# Substitutions in a minibinder against a DUF427 domain-containing protein

The target is a DUF427 domain-containing protein: MSVSSTPSIKRQPESVWDYPRPPTLVPTTAHLRVVHVSPDQSGQQLVIADTRNGLRVLETSHPPTYYFPPGDVQMCFLEDNPKTTFCEWKGHANYYDLIHPSSKDVSKAVAWTYKNPTPSNTALANHISFYAGGQLRCFVDDEEVVAQEGNFYGGWKTSEISGGEKGIKGGVGYDGMVIDQYSATSL

The starting design is a 91-residue minibinder: QVVFTPEQEARADAVAERLALDPARLAEARARLDATEAAVREGVDEVEMSSDDAPIGIPIKGPGSIEENLAIVRREREILEEGVELARERQ

Predicted structure:
Amino acid sequence: MSVSSTPSIKRQPESVWDYPRPPTLVPTTAHLRVVHVSPDQSGQQLVIADTRNGLRVLETSHPPTYYFPPGDVQMCFLEDNPKTTFCEWKGHANYYDLIHPSSKDVSKAVAWTYKNPTPSNTALANHISFYAGGQLRCFVDDEEVVAQEGNFYGGWKTSEISGGEKGIKGGVGYDGMVIDQYSATSL
Amino acid sequence: QVVFTPEQEARADAVAERLALDPARLAEARARLDATEAAVREGVDEVEMSSDDAPIGIPIKGPGSIEENLAIVRREREILEEGVELARERQ
């Protein structure tokens, strides 16, 4: 894989514990990319999304999630998945499968969008976000993202993002299995 | 029957105490539960009740029937309302 993971732009350190609650949506000029890597064609890459006009969602204890304008996403590779979720702050999310155009490999429910976000998040409308991992390699300013642990969360961890002394949320859910879902790098 | 950890119980108590003193925040917490209930009735697969004013924030992580998911929302509402009532009795 020839895609660089070294940042080409200096980013200031951020602690997830300085992020607000409730979540805040902010624009970013960071270079965001999502690249599919085919397992049966070593070195072959397909750019799924590429933007410098994205949005970040910042929420206490979580790495940022990043959202692409739909015009910067290869929407023709995305098919509706019947999964829907509800977020109190953002509204209803609809999900997409990614269908590779050549191999027809399916990555199920790897992307989502808020078609009718809540009034406080109208700028989010129709932007697309992706889970990192599996056959999807995701990048912020040419640094490869590490997926937030816990499979439920879609945070993108990069080197300037820290969990401080408390760590980054990603263990067992806070709902009786907190220790198993809470991930702290220093633990 | 769900058994909560001491941390979850302490959180629920703190939320209840705060909301018992703040009618506007209590009204907002109730409205969020109403919105969550409506989403569950529409058949969403997952919900996260992540507000600082949710007593427990019991997740709905599917798969589950609409009725099962409504029971989760009802339980969260019961904890909120019972907690606020108890907190007001101590104040």
């Amino acid at each position: 894989m020839s895609v660089s993971s070294t940042p080409s732009i200096k980013r200031q350190p951020e602690s997830v514990w300085d992020y607000p609650r409730p979540p805040t949506l902010v624009p970013t000029t960071a270079h965001l990319r999502v690249v599919h890597v085919s397992p049966d064609q070593s070195g072959q890459q397909l750019v799924i999304a590429d933007t410098r006009n994205g949005l970040r969602v910042l929420e206490t204890s979580h790495p940022p999630t990043y959202y692409f304008p739909p015009g910067d996403v290869q929407m023709c590779f995305l098919e509706d998945n019947p999964k829907t979720t509800f977020c109190e702050w953002k509204g209803h999310a609809n999900y997409y499968d990614l269908i590779h155009p050549s191999s027809k490999d399916v990555s199920k429910a790897v992307a989502w969008t808020y078609k009718n976000p809540t009034p406080s998040n109208t700028a989010l409308a129709n932007h697309i976000s992706f889970y990192a991992g599996g056959q999807l390699r995701c990048f912020v300013d040419d640094e490869e993202v590490v997926a937030q642990e816990g499979n439920f969360y879609g945070g993108w961890k990069t080197s300037e993002i820290s969990g401080g002394e408390k760590g980054i949320k990603g263990g067992v859910g806070y709902d009786g299995m907190v220790i198993d879902q809470y991930s702290a790098t220093s633990l | 029957q769900v058994v909560f950890t001491p941390e979850q119980e302490a959180r629920a108590d703190a939320v209840a105490e705060r909301l018992a003193l703040d009618p506007a925040r209590l009204a907002e917490a109730r409205a969020r539960l109403d919105a969550t209930e409506a989403a569950v009735r529409e058949g969403v697969d997952e919900v996260e009740m992540s507000s600082d004013d949710a007593p427990i924030g019991i997740p709905i992580k599917g798969p589950g029937s609409i009725e099962e998911n409504l029971a989760i929302v009802r339980r969260e509402r019961e904890i909120l309302e019972e907690g606020v009532e108890l907190a007001r009795e101590r104040q």

The site centres on a target strand, with which binder Asp45 and Glu46 pair through backbone hydrogen bonds to Thr84 and Phe86. Binder Ala39, Val44 and Val47 gather around the Phe86 ring. Nearby, the target presents the aromatic Phe152 and Tyr153 and the charged Arg21, Lys83 and Glu88.

All structures and outcomes here are computational predictions, not assay results. Each step modifies the working design, the best so far, and is compared with it.

## Step 1: E42H, D52S, G57A and I58T

Predicted binding is much weaker with these four substitutions, and the variant cannot be placed reliably. Of the original binder residues, only Asp52 makes a firm contact, a salt bridge with target Arg21 that serine cannot form. That loss may matter, but so may changes to the binder's fold at Gly57 and Ile58.

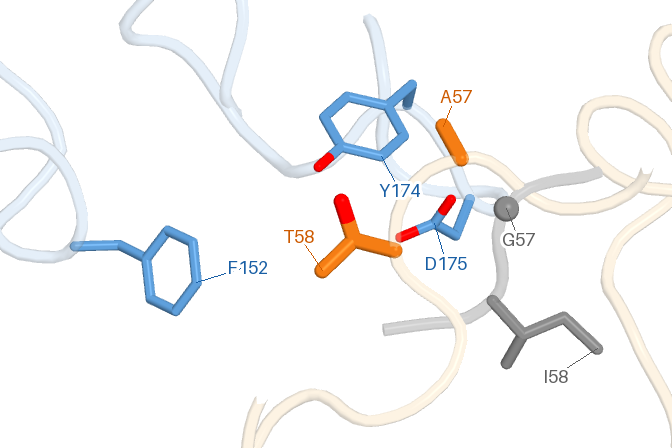
I58T and G57A, overlaid on the earlier pose, with old side chains gray, new ones orange, and target Phe152, Tyr174 and Asp175 blue. Each close-up shows one of several predicted models, with close polar atoms joined by dashes; some don't hold up in repeat predictions, and the text doesn't count them.

## Step 2: I72P

The modelled interaction gets weaker with I72P. Neither residue touches the target consistently from this position in the binder's third helix, so direct contacts offer no explanation. Proline lacks the amide hydrogen needed for helical bonding and may distort the helix.

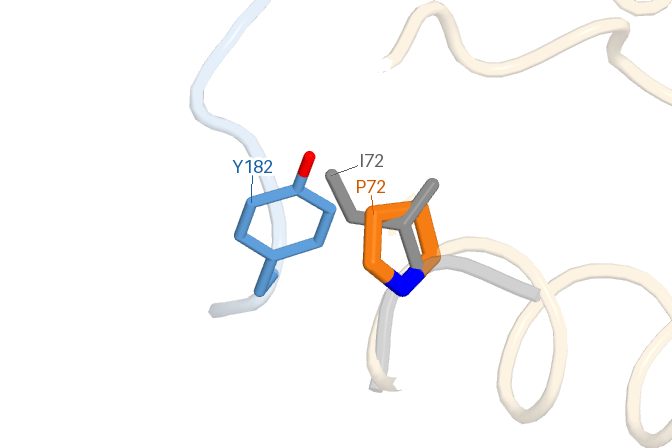
I72P and target Tyr182, with the old binder overlaid on the new pose.

## Step 3: E46Q

E46Q weakens predicted binding. In the binder's first strand, glutamine still lies against target Thr85 and Phe152 and keeps the backbone bond to Phe86, but it gives up the salt bridge with Lys83. The pose shifts, and a new salt bridge between binder Arg32 and target Glu88 apparently fails to compensate.

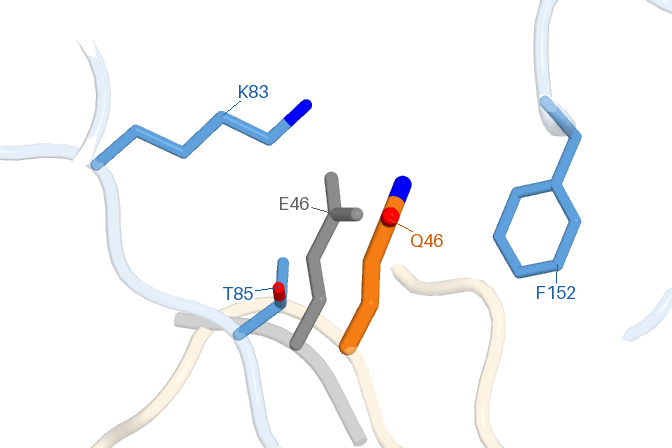
E46Q with target Lys83, Thr85 and Phe152.

## Step 4: E46Q, D52N and P59E

Together these substitutions make predicted binding stronger, and all three enter the working design. Where Pro59 has no stable contact, Glu59 in the binder's second strand rests on target Tyr153, hydrogen-bonds to it and forms a salt bridge with Lys169. Binder Gln46 and Asn52 lose their predecessors' salt bridges but keep their packing, while the shifted pose adds a backbone bond between binder Glu48 and target Glu88. Since E46Q alone is unfavorable, the gain plausibly involves P59E, D52N or both.

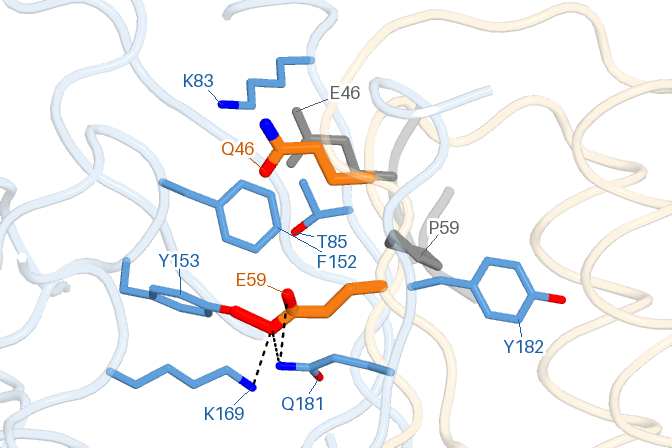
E46Q and P59E with target Lys83, Thr85, Phe152, Tyr153 and Lys169.

## Step 5: R32K, E59T and I60A

This combination leaves the modelled interaction far weaker. Binder Thr59 keeps its contacts with target Tyr153 but has no charge to pair with Lys169. In the second helix, Lys32 only grazes target Glu88, where arginine forms a salt bridge, and binder positions 60 and 61 lose touch with target Phe152. The lost charge pairs are a likely cause, though no substitution is isolated.

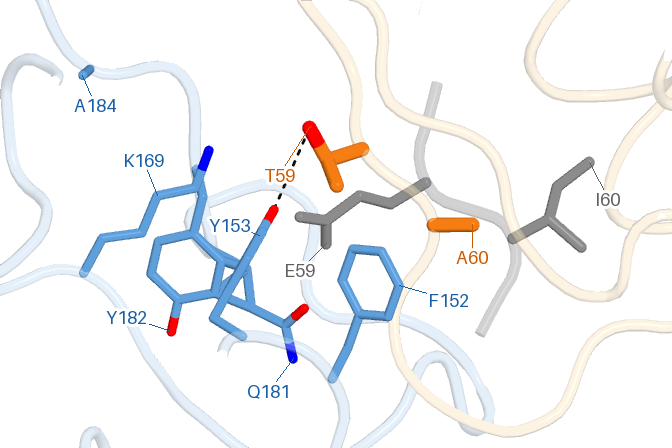
E59T and I60A with target Phe152, Tyr153 and Lys169.

## Step 6: K61Q

Predicted binding is essentially unchanged by K61Q, so lysine stays. Either residue in this binder loop leans on target Phe152, suggesting that the contact does not need a charge. The pose shifts and the backbone of binder Ser50 bonds to target Arg21, without evident net benefit.

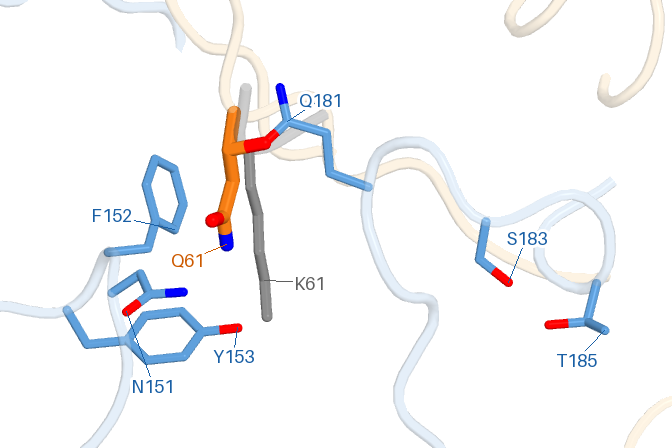
K61Q with target Asn151, Phe152 and Tyr153.

## Step 7: Q8A, V47S and N52D

These substitutions sharply weaken predicted binding, and no dependable pose emerges. V47S puts a small polar group where the binder's first strand meets target Phe86, probably a poor partner for the ring. N52D restores a charge beside target Arg21, and Q8A shortens a first-helix residue that only brushes target Met177 and Gln181. Their effects cannot be separated.

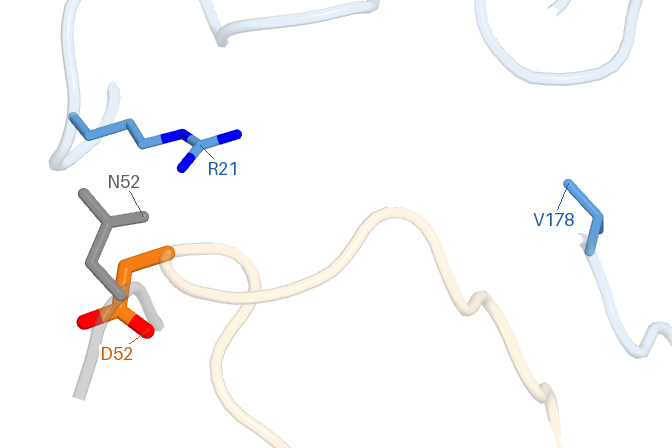
N52D with target Arg21 and Val178.

## Step 8: M49I, N52D, I56F and E59L

The modelled interaction becomes much weaker with this set, and the binder's placement is uncertain. In the working design, Met49, Asn52 and Ile56 contact target Glu88, Arg21 and Tyr182, respectively. Leucine at binder position 59 can reproduce neither glutamate's hydrogen bond to target Tyr153 nor its salt bridge with Lys169, which may account for part of the decline.

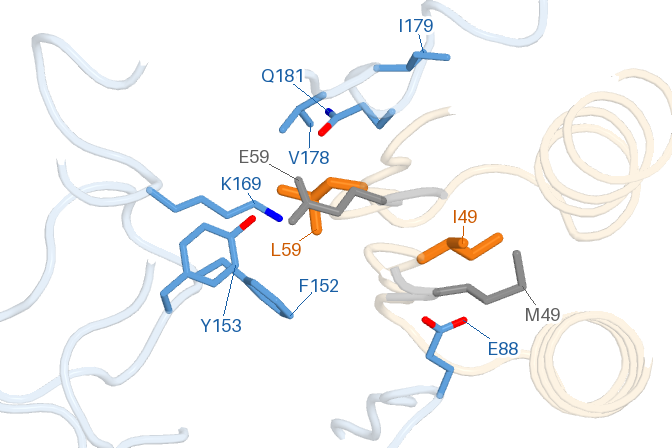
E59L and M49I with target Glu88, Phe152, Tyr153 and Lys169.

## Step 9: Q46Y, M49L and I56A

Predicted binding is far weaker after these three changes. Binder Tyr46 retains target Thr85 and the backbone bond to Phe86 but loses Phe152, perhaps because its ring fits poorly. Binder Leu49 and Ala56 still reach target Glu88 and Tyr182, respectively, and binder Arg32 gains contact with target Trp89. These modest differences do not fully explain so large a drop.

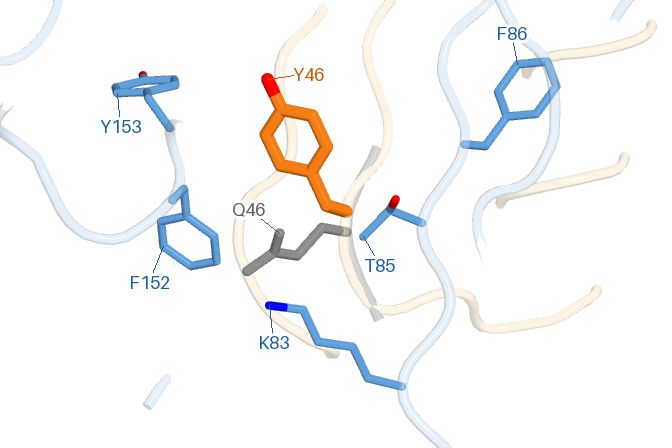
Q46Y with target Lys83, Thr85, Phe86, Phe152 and Tyr153.

## Step 10: R11A, M49L, I56F and I72V

With these substitutions the modelled interaction is weaker. Binder Ile56 and Ile72 both rest against target Tyr182, whereas neither replacement does, and Ala11 loses arginine's faint contact with target Ile179 and Asp180. Binder Leu49 stays on target Glu88. The shifted pose adds packing at target Phe86 and Cys87, seemingly too little to offset the losses.

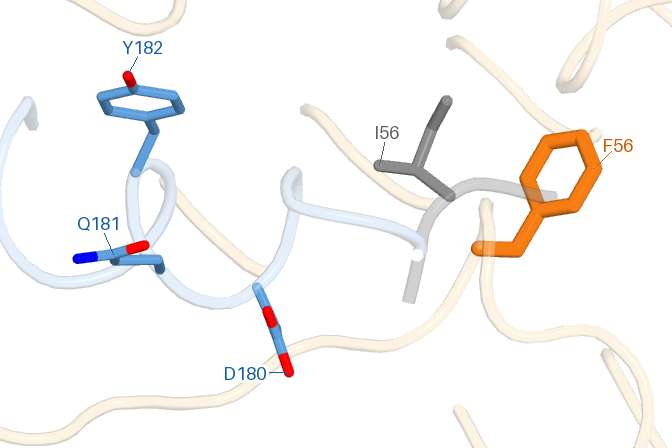
I56F with target Asp180, Gln181 and Tyr182.

## Step 11: E48R

E48R strengthens predicted binding and is carried forward. Glu48, in the binder's first strand, bonds to the target through its backbone but holds a negative charge near the target's own Glu59. Arginine removes that likely repulsion and extends along target Thr85, Cys87, Phe152 and Tyr153, hydrogen-bonding to Tyr95, Tyr131 and the backbone of Phe152.

The backbone bond to target Phe86 survives, although those from binder positions 48, 50 and 51 to target Glu88 are lost and the new charge lies near target Lys83. Arginine's reach and hydrogen-bond donors appear to outweigh these costs.

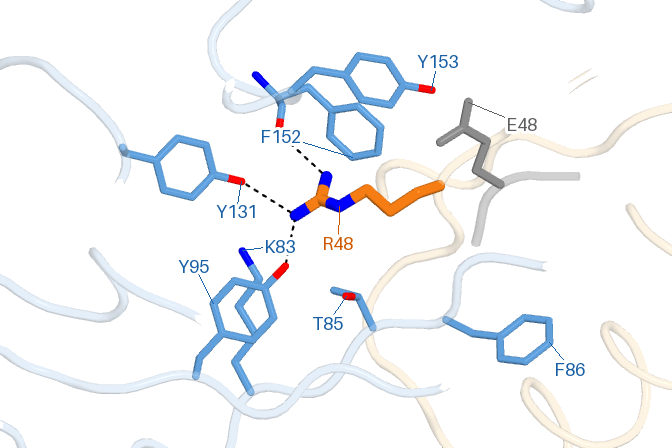
E48R with target Lys83, Thr85, Phe86, Tyr95, Tyr131, Phe152 and Tyr153.

## Step 12: K61R

K61R leaves the modelled interaction about the same and is not retained. Arginine meets target Phe152 as lysine does, and binder Met49 picks up a contact with target Ile179. Lysine, glutamine and arginine all have methylene groups that could lie against a ring, which may explain the tolerance here.

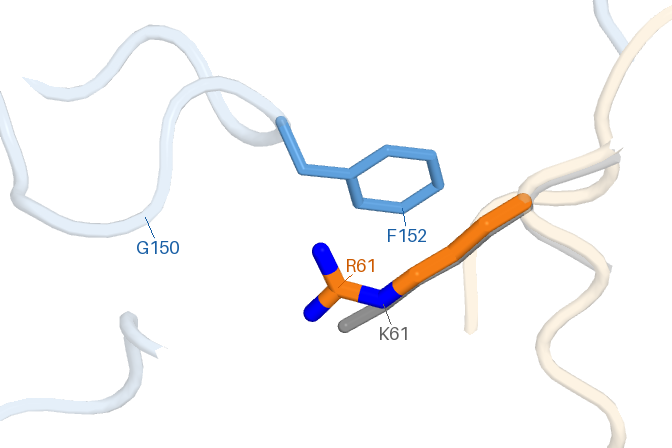
K61R with target Gly150 and Phe152.

## Step 13: M49N

M49N alone makes predicted binding much weaker, leaving no reliable pose. In the working design, Met49 hydrogen-bonds to target Tyr153 through its backbone, which asparagine could also do, so that contact does not explain the result. Methionine's long, flexible, nonpolar side chain may support the first strand in a way that a short amide cannot.

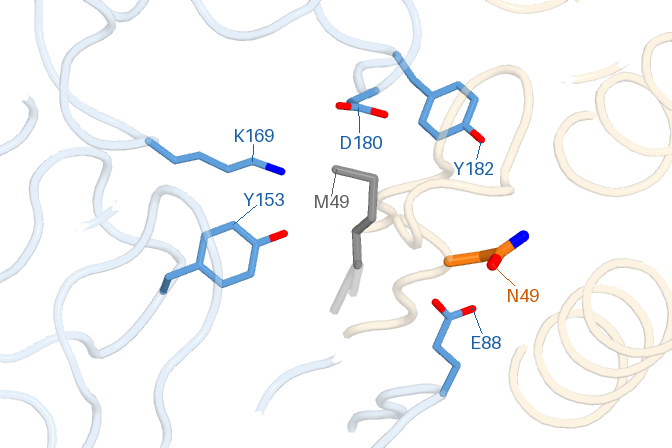
M49N, overlaid on the earlier pose, with target Glu88, Tyr153 and Lys169.

## Step 14: D45P, Q46E, R48Q and N52D

The modelled interaction weakens greatly under these substitutions, and the complex has no well-defined arrangement. Proline at binder position 45 may disrupt backbone pairing with target Thr84, while Gln48 lacks arginine's charge and reach. Binder Glu46 and Asp52 restore acids that form salt bridges with target Lys83 and Arg21 in the starting design, but they do not rescue this variant.

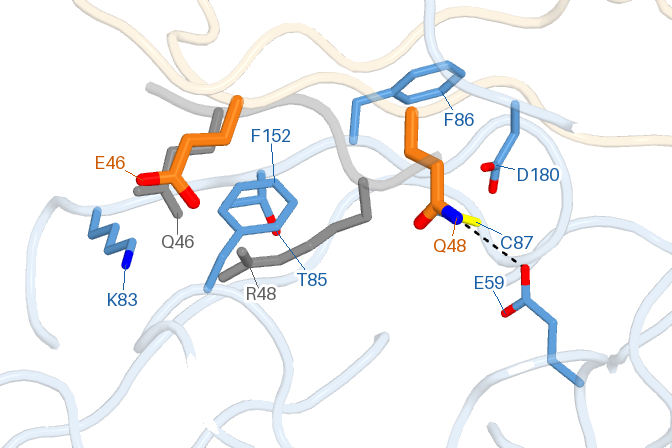
R48Q and Q46E with target Glu59, Lys83, Thr85, Phe86, Cys87 and Phe152.

## Step 15: V2P, E9R, D13R and T36V

Predicted binding is stronger with these four substitutions, which join the working design. Only Val36, in the binder's second helix, contacts the target steadily: exchanging threonine's hydroxyl for a methyl turns a glancing contact with target Phe86 into nonpolar packing. This is a plausible contributor, though the other three may act through fold or overall charge.

As the pose shifts, binder Gln8 meets target Met177, and binder Val47 takes over from Val44 on target Phe86. Binder Arg32 loses its salt bridge with target Glu88, and binder Arg48 now lies near target Arg21 instead of Lys83.

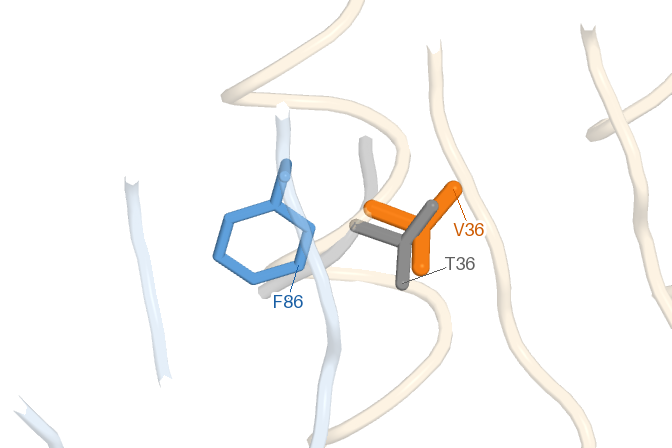
T36V with target Phe86.

## The resulting design

The best design overall comes from step 15: QPVFTPEQRARARAVAERLALDPARLAEARARLDAVEAAVREGVDQVRMSSNDAPIGIEIKGPGSIEENLAIVRREREILEEGVELARERQ

It carries V2P, E9R, D13R, T36V, E46Q, E48R, D52N and P59E. Its predicted binding is much stronger than that of the starting design, and its interface is modelled with confidence.

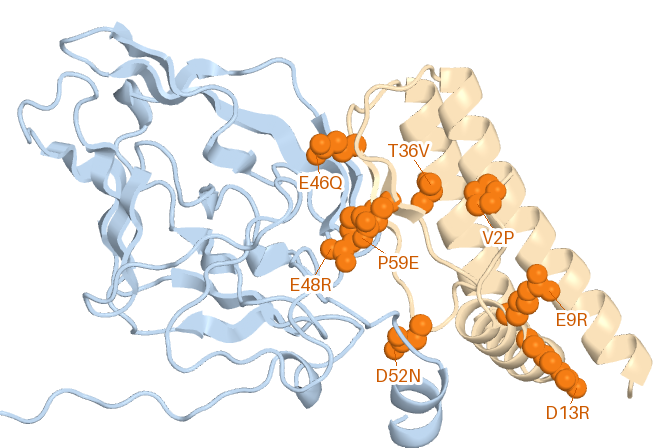
The final complex, with the target pale blue, the binder pale orange and side chains that differ from the start as orange spheres.

## What this target wants from a binder

The predictions favor backbone pairing from binder positions 45, 46 and 48 to target Thr84 and Phe86, with small nonpolar side chains at 35, 36, 39 and 47 around the Phe86 ring. The best-isolated preferences are methionine over asparagine at binder position 49 and arginine over glutamate at 48, where the final design forms salt bridges with target Glu59 and Glu88.

With less certainty, the predictions favor glutamate at binder position 59, facing target Tyr153 and Lys169, accompanied by neutral amides at 46 and 52. Binder position 61 accepts lysine, glutamine or arginine against target Phe152.

They disfavor proline at binder position 72 and neutralizing Glu46 on its own. Combined substitutions also caution against a polar residue at 47, proline at 45, a bulky ring at 46, removing the charge at 59, and replacing Arg32 or Ile56, although none of these is tested alone.